# Side-chain swaps in a minibinder against a Micrarchaeota nucleotidyltransferase domain-containing protein

The target is a nucleotidyltransferase domain-containing protein from unclassified Candidatus Micrarchaeota.

Target sequence: MNYMVRLNELFGGASRLTVMDFFLANPTKKTYAAELIGMLKLSRKSIFDSLKSLNGNGFLLSTNVGRTIIYTLNRENPIVRHMKIIKSIADTVPSVAGLKGIANVFLYGSAARGEDDEESDVDLLVIAIGESRAQILAKMIKTTEKLKPIIFTPLEYAQLAKKDKALYERLETDKIRLV

Starting binder: QTLIQKLIQLVRTNPELAERAAQFFYYMFLGSGGGDEDEEEDDEEDEEAEELEQELKQEIASNPIALKKARELASQ

Every structure and outcome here reflects a computational prediction of the interface, not a laboratory measurement.

## Leu7Ser

Binder Leu7, in helix 1, only grazes target Ile86 and Ala90. The Leu7Ser variant's affinity probably sinks far below that of the starting design, which remains the incumbent, or best design so far. No reliable pose emerges. Leucine may support the binder's fold or the interface edge in a way that small, polar serine cannot.

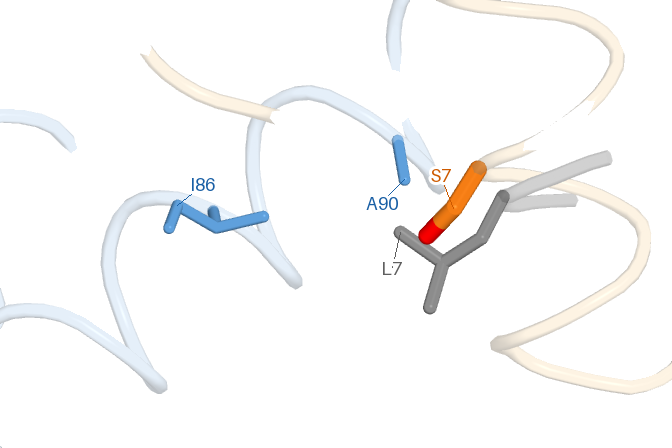
Leu7Ser, with the old side chain gray, the new one orange, and target Ile86 and Ala90 blue. The close-ups each come from a single predicted structure, whose polar contacts are dashed; only those that persist from model to model count as bonds in the text.

## Glu41Asp

Glu41, in a binder loop, brushes target Lys45. There is reason to expect that Glu41Asp makes binding neither stronger nor weaker, so the incumbent stays. The shorter aspartate holds no steady contact, suggesting that the original touch contributes little.

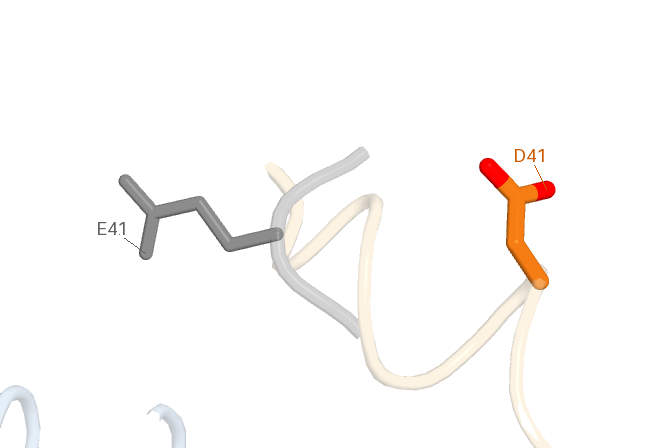
Glu41Asp, with the old binder laid onto the new pose and no target residue near enough to draw.

## Lys6Arg

Lys6, in binder helix 1, rests against target Ala90 and forms a salt bridge with Asp91. As a variant of the incumbent, Lys6Arg is predicted to bind equally well and is not retained. Arginine reproduces both contacts, so either positive side chain appears to serve.

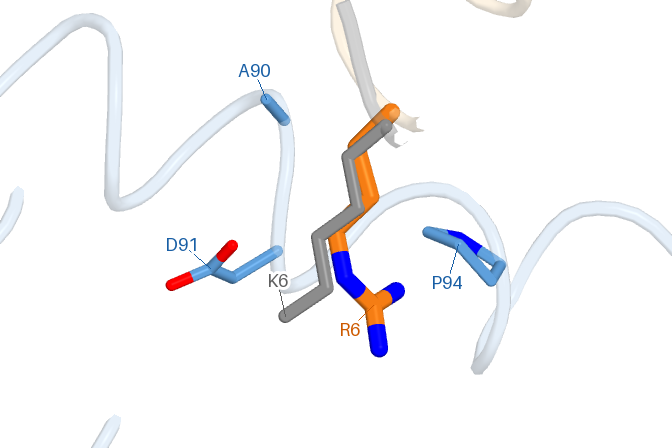
Lys6Arg beside target Ala90, Asp91 and Pro94.

## Phe24Trp

Phe24, in binder helix 2, sits among target Leu17, Leu24, Met83 and Ile86. The Phe24Trp variant's affinity probably falls below the incumbent's. Its pose is uncertain, but the larger indole may fit this hydrophobic pocket poorly.

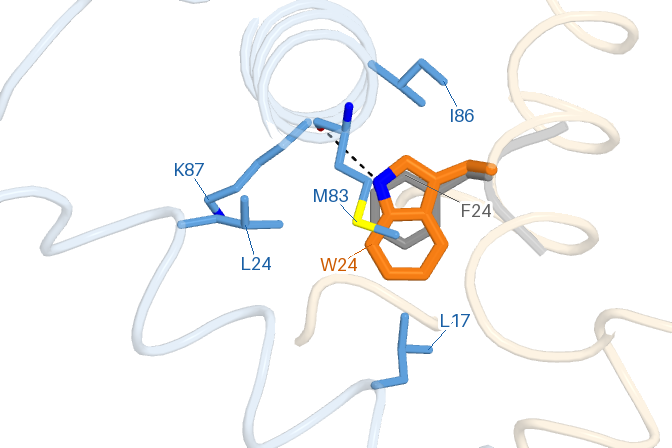
Phe24Trp among target Leu17, Leu24, Met83 and Ile86.

## Leu7Arg and Gln23Ile

Binder Leu7 lightly touches target Ile86 and Ala90, while Gln23, in binder helix 2, grazes the same isoleucine. Together, the swaps are expected to make binding far weaker. No dependable pose results. Their effects cannot be separated, although the outcome, like that with serine, fits a need for a hydrophobic residue at position 7.

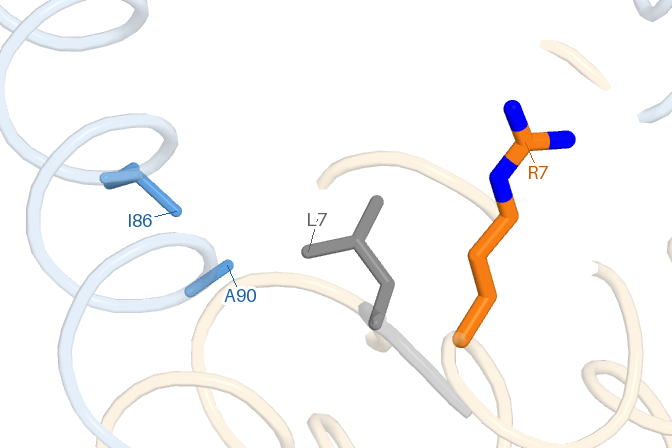
Leu7Arg, with the variant laid onto the earlier pose, near target Ile86 and Ala90.

## Phe29Tyr and Asp38Glu

Phe29, in binder helix 2, lies against target Leu10, Phe11, Gly12 and Gly13; binder loop residue Asp38 has no stable partner. The double variant is modelled as an equally effective binder, leaving the incumbent in place. Tyrosine keeps only the Leu10 and Gly12 contacts and glutamate stays unengaged, hinting that some of the ring's contacts are dispensable.

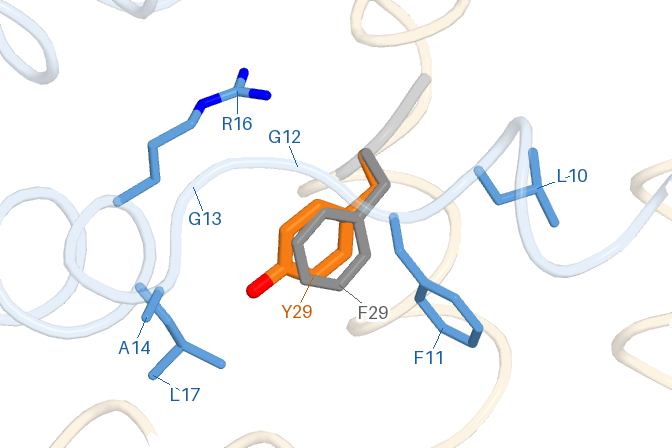
Phe29Tyr near target Leu10, Phe11, Gly12 and Gly13.

## Glu53Gln

Glu53, in binder helix 3, touches target Phe11 and Ala14 and hydrogen-bonds to the backbone of Gly12, Gly13 and Ala14. The Glu53Gln variant's affinity probably stays level with the incumbent's, and the swap is dropped. Glutamine bonds to the target's Phe11 backbone instead, so neither the charge nor the original bonding pattern seems essential.

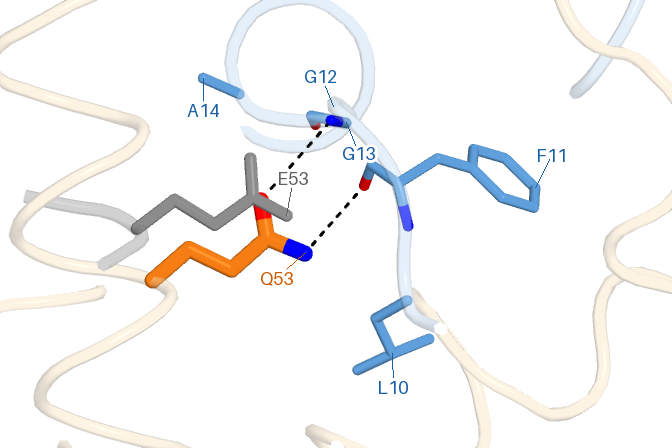
Glu53Gln beside the target stretch from Leu10 to Ala14.

## Asn14Tyr and Lys57Thr

Binder loop residue Asn14 skims target Val93 and Leu178, while Lys57, in binder helix 3, lies along target Leu7, Asn8 and Phe11. There is reason to expect that the pair weakens binding. Tyrosine settles against target Val93 and Ala97, but threonine makes no lasting contact. Losing lysine's long reach may outweigh the added packing, though neither swap is tested alone.

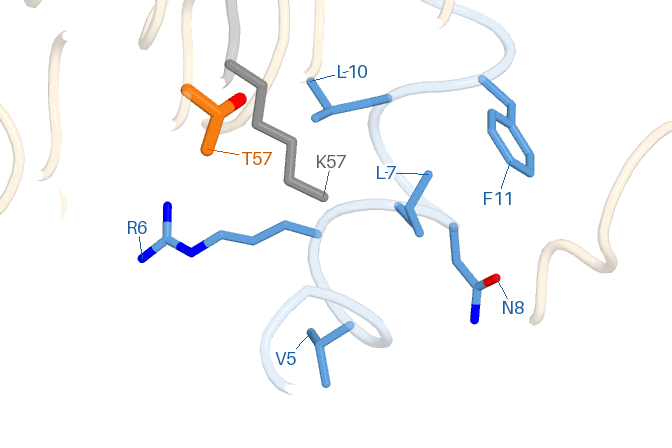
Lys57Thr near target Leu7, Asn8 and Phe11.

## Glu41Asp and Asp42Glu

In the binder's acidic loop, Glu41 brushes target Lys45 and Asp42 has no steady partner. This variant is predicted to bind about as well as the incumbent, which stays. The pose shifts, with the new aspartate grazing target Ser43 and Lys45 and the glutamate free. Side-chain length seems to matter little here.

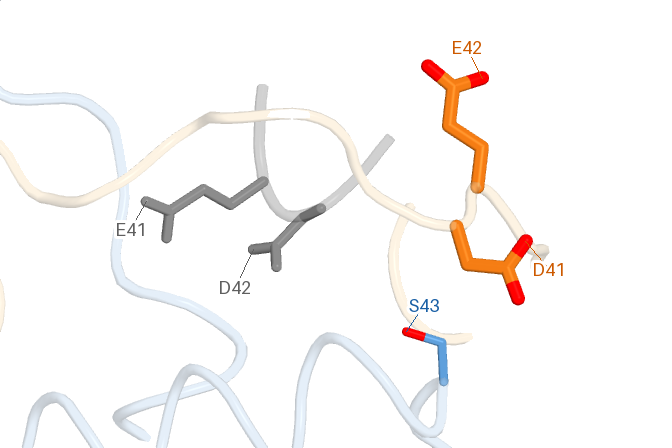
Glu41Asp and Asp42Glu near target Ser43, with the old binder laid onto the new pose.

## Leu3Tyr

Leu3, in binder helix 1, leans on target Asp21 and Lys87. The Leu3Tyr variant's affinity probably drops below the incumbent's. The complex cannot be placed with confidence, so crowding by the longer, rigid tyrosine is only a possible explanation.

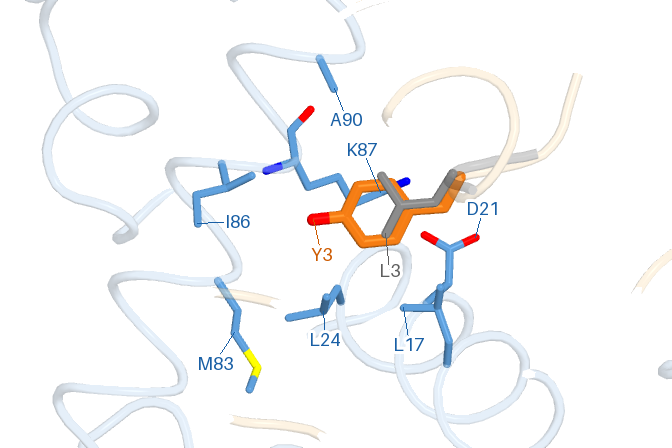
Leu3Tyr near target Leu17, Asp21 and Lys87.

## Phe29Ala

Binder Phe29 covers the target stretch from Leu10 to Gly13. There is reason to expect that Phe29Ala makes binding stronger, and the variant becomes the incumbent. Alanine touches only target Leu10, while binder Leu67 now reaches target Met4. Since tyrosine performs like phenylalanine, removing the ring may let the binder settle more comfortably, though the contacts alone do not explain the gain.

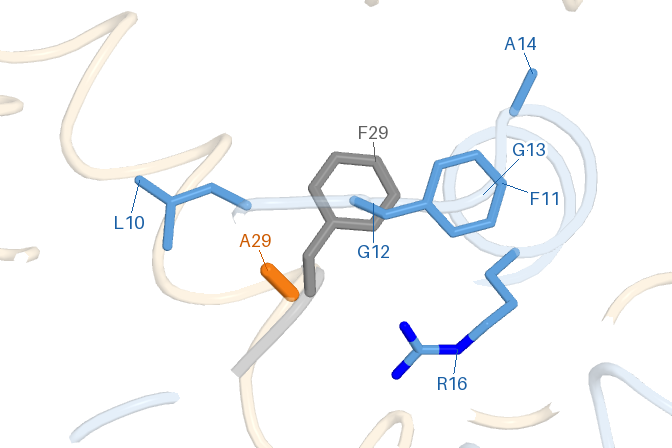
Phe29Ala near target Leu10, Phe11, Gly12 and Gly13.

## Arg20Tyr

Arg20, in binder helix 2, lies across target Ile86 and Ile89. As a variant of the incumbent, Arg20Tyr is a stronger binder in the prediction and is carried forward with Ala29. Tyrosine meets the same isoleucines, and the backbone of binder Leu3 gains a hydrogen bond to target Asp21. An aromatic ring plausibly suits this nonpolar patch better than a charged group does.

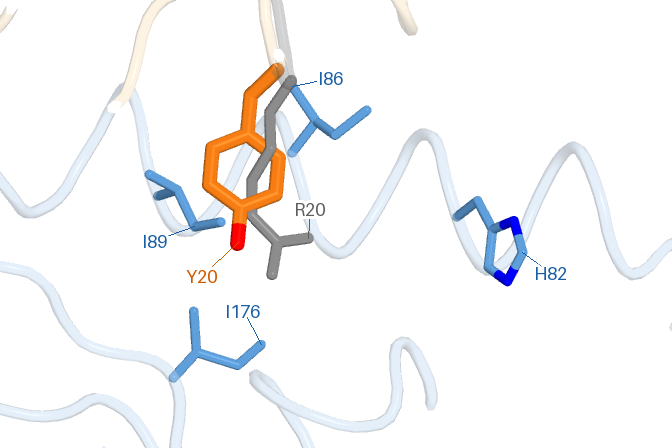
Arg20Tyr beside target His82, Ile86, Ile89 and Ile176.

## Met28Phe

Met28, in binder helix 2, nestles against target Arg16, Leu17 and Met20, with its backbone hydrogen-bonded to the arginine. The Met28Phe variant's affinity probably sinks far below the incumbent's. The ring additionally reaches target Leu54, Phe59 and Met83, but binder Tyr27 loses its hydrogen bond to target His82 and its contact with Met83. Binder Gln23 also leaves target Ile86. A rigid ring may displace neighbours that flexible methionine accommodates.

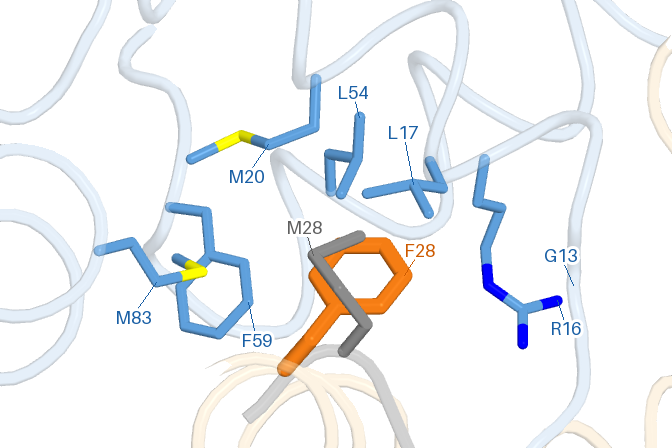
Met28Phe among target Arg16, Leu17, Met20, Leu54, Phe59 and Met83.

## Tyr20Thr and Glu48Pro

Binder Tyr20 covers target Ile86 and Ile89, and Glu48, in binder helix 3, forms a salt bridge with target Lys41. These swaps are expected to make binding far weaker. Threonine reaches only Ile86, and proline forfeits the salt bridge. Reduced packing, lost charge pairing and distortion of the helix by proline could each contribute.

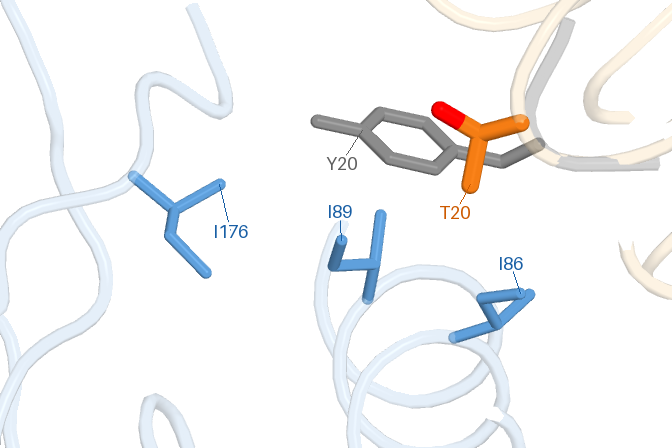
Tyr20Thr beside target Ile86, Ile89 and Ile176.

## Glu53Tyr and Ala70Phe

Binder Glu53 touches target Phe11 and Ala14 and hydrogen-bonds to the backbone from Gly12 to Ala14. Ala70, in binder helix 4, just reaches target Tyr3 and Leu7. The double variant is predicted to be a stronger binder and becomes the incumbent. Tyrosine gives up the hydrogen bonds and lies against target Gly13, Ala14 and Leu17, while phenylalanine covers target Leu7 and Leu10. Broader hydrophobic burial is a likely reason, but neither swap can be credited separately.

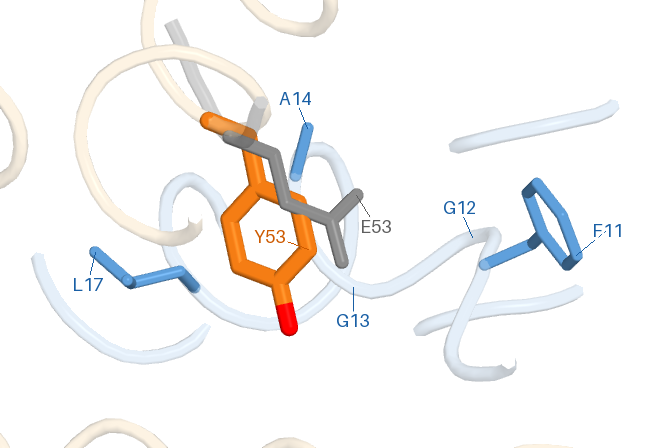
Glu53Tyr near target Gly13, Ala14 and Leu17.

## The design with Arg20Tyr, Phe29Ala, Glu53Tyr and Ala70Phe

The best design overall carries these four swaps. Its interface is confidently modelled, and its predicted binding is far better than the starting design's.

Final binder: QTLIQKLIQLVRTNPELAEYAAQFFYYMALGSGGGDEDEEEDDEEDEEAEELYQELKQEIASNPIALKKFRELASQ

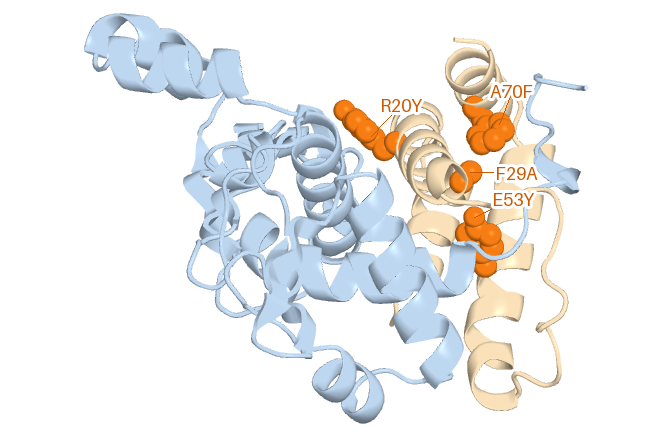
The final complex, with the target pale blue, the binder pale orange and side chains that differ from the start as orange spheres.

## What the predictions favor

The predictions favor a largely hydrophobic interface centred on binder helix 2. Phe24 and flexible Met28 occupy the surface around target Leu17 and Met83, binder Tyr27 hydrogen-bonds to target His82, and binder Tyr20 covers target Ile86 and Ile89. At binder position 29, small alanine is preferred to an aromatic ring.

In helix 1, they favor leucines at positions 3 and 7 and accept lysine or arginine at position 6, opposite target Asp91. Aromatic residues at binder positions 53 and 70 are favored as a pair. Binder Lys57 and Glu48 seem worth keeping, although the evidence comes from paired swaps, while exchanges between acidic residues in the loop change little.

The changes to avoid, on these predictions, are extra bulk at binder positions 3, 24 and 28 and a polar residue at position 7, along with, less certainly, a short side chain at position 20 or proline within helix 3.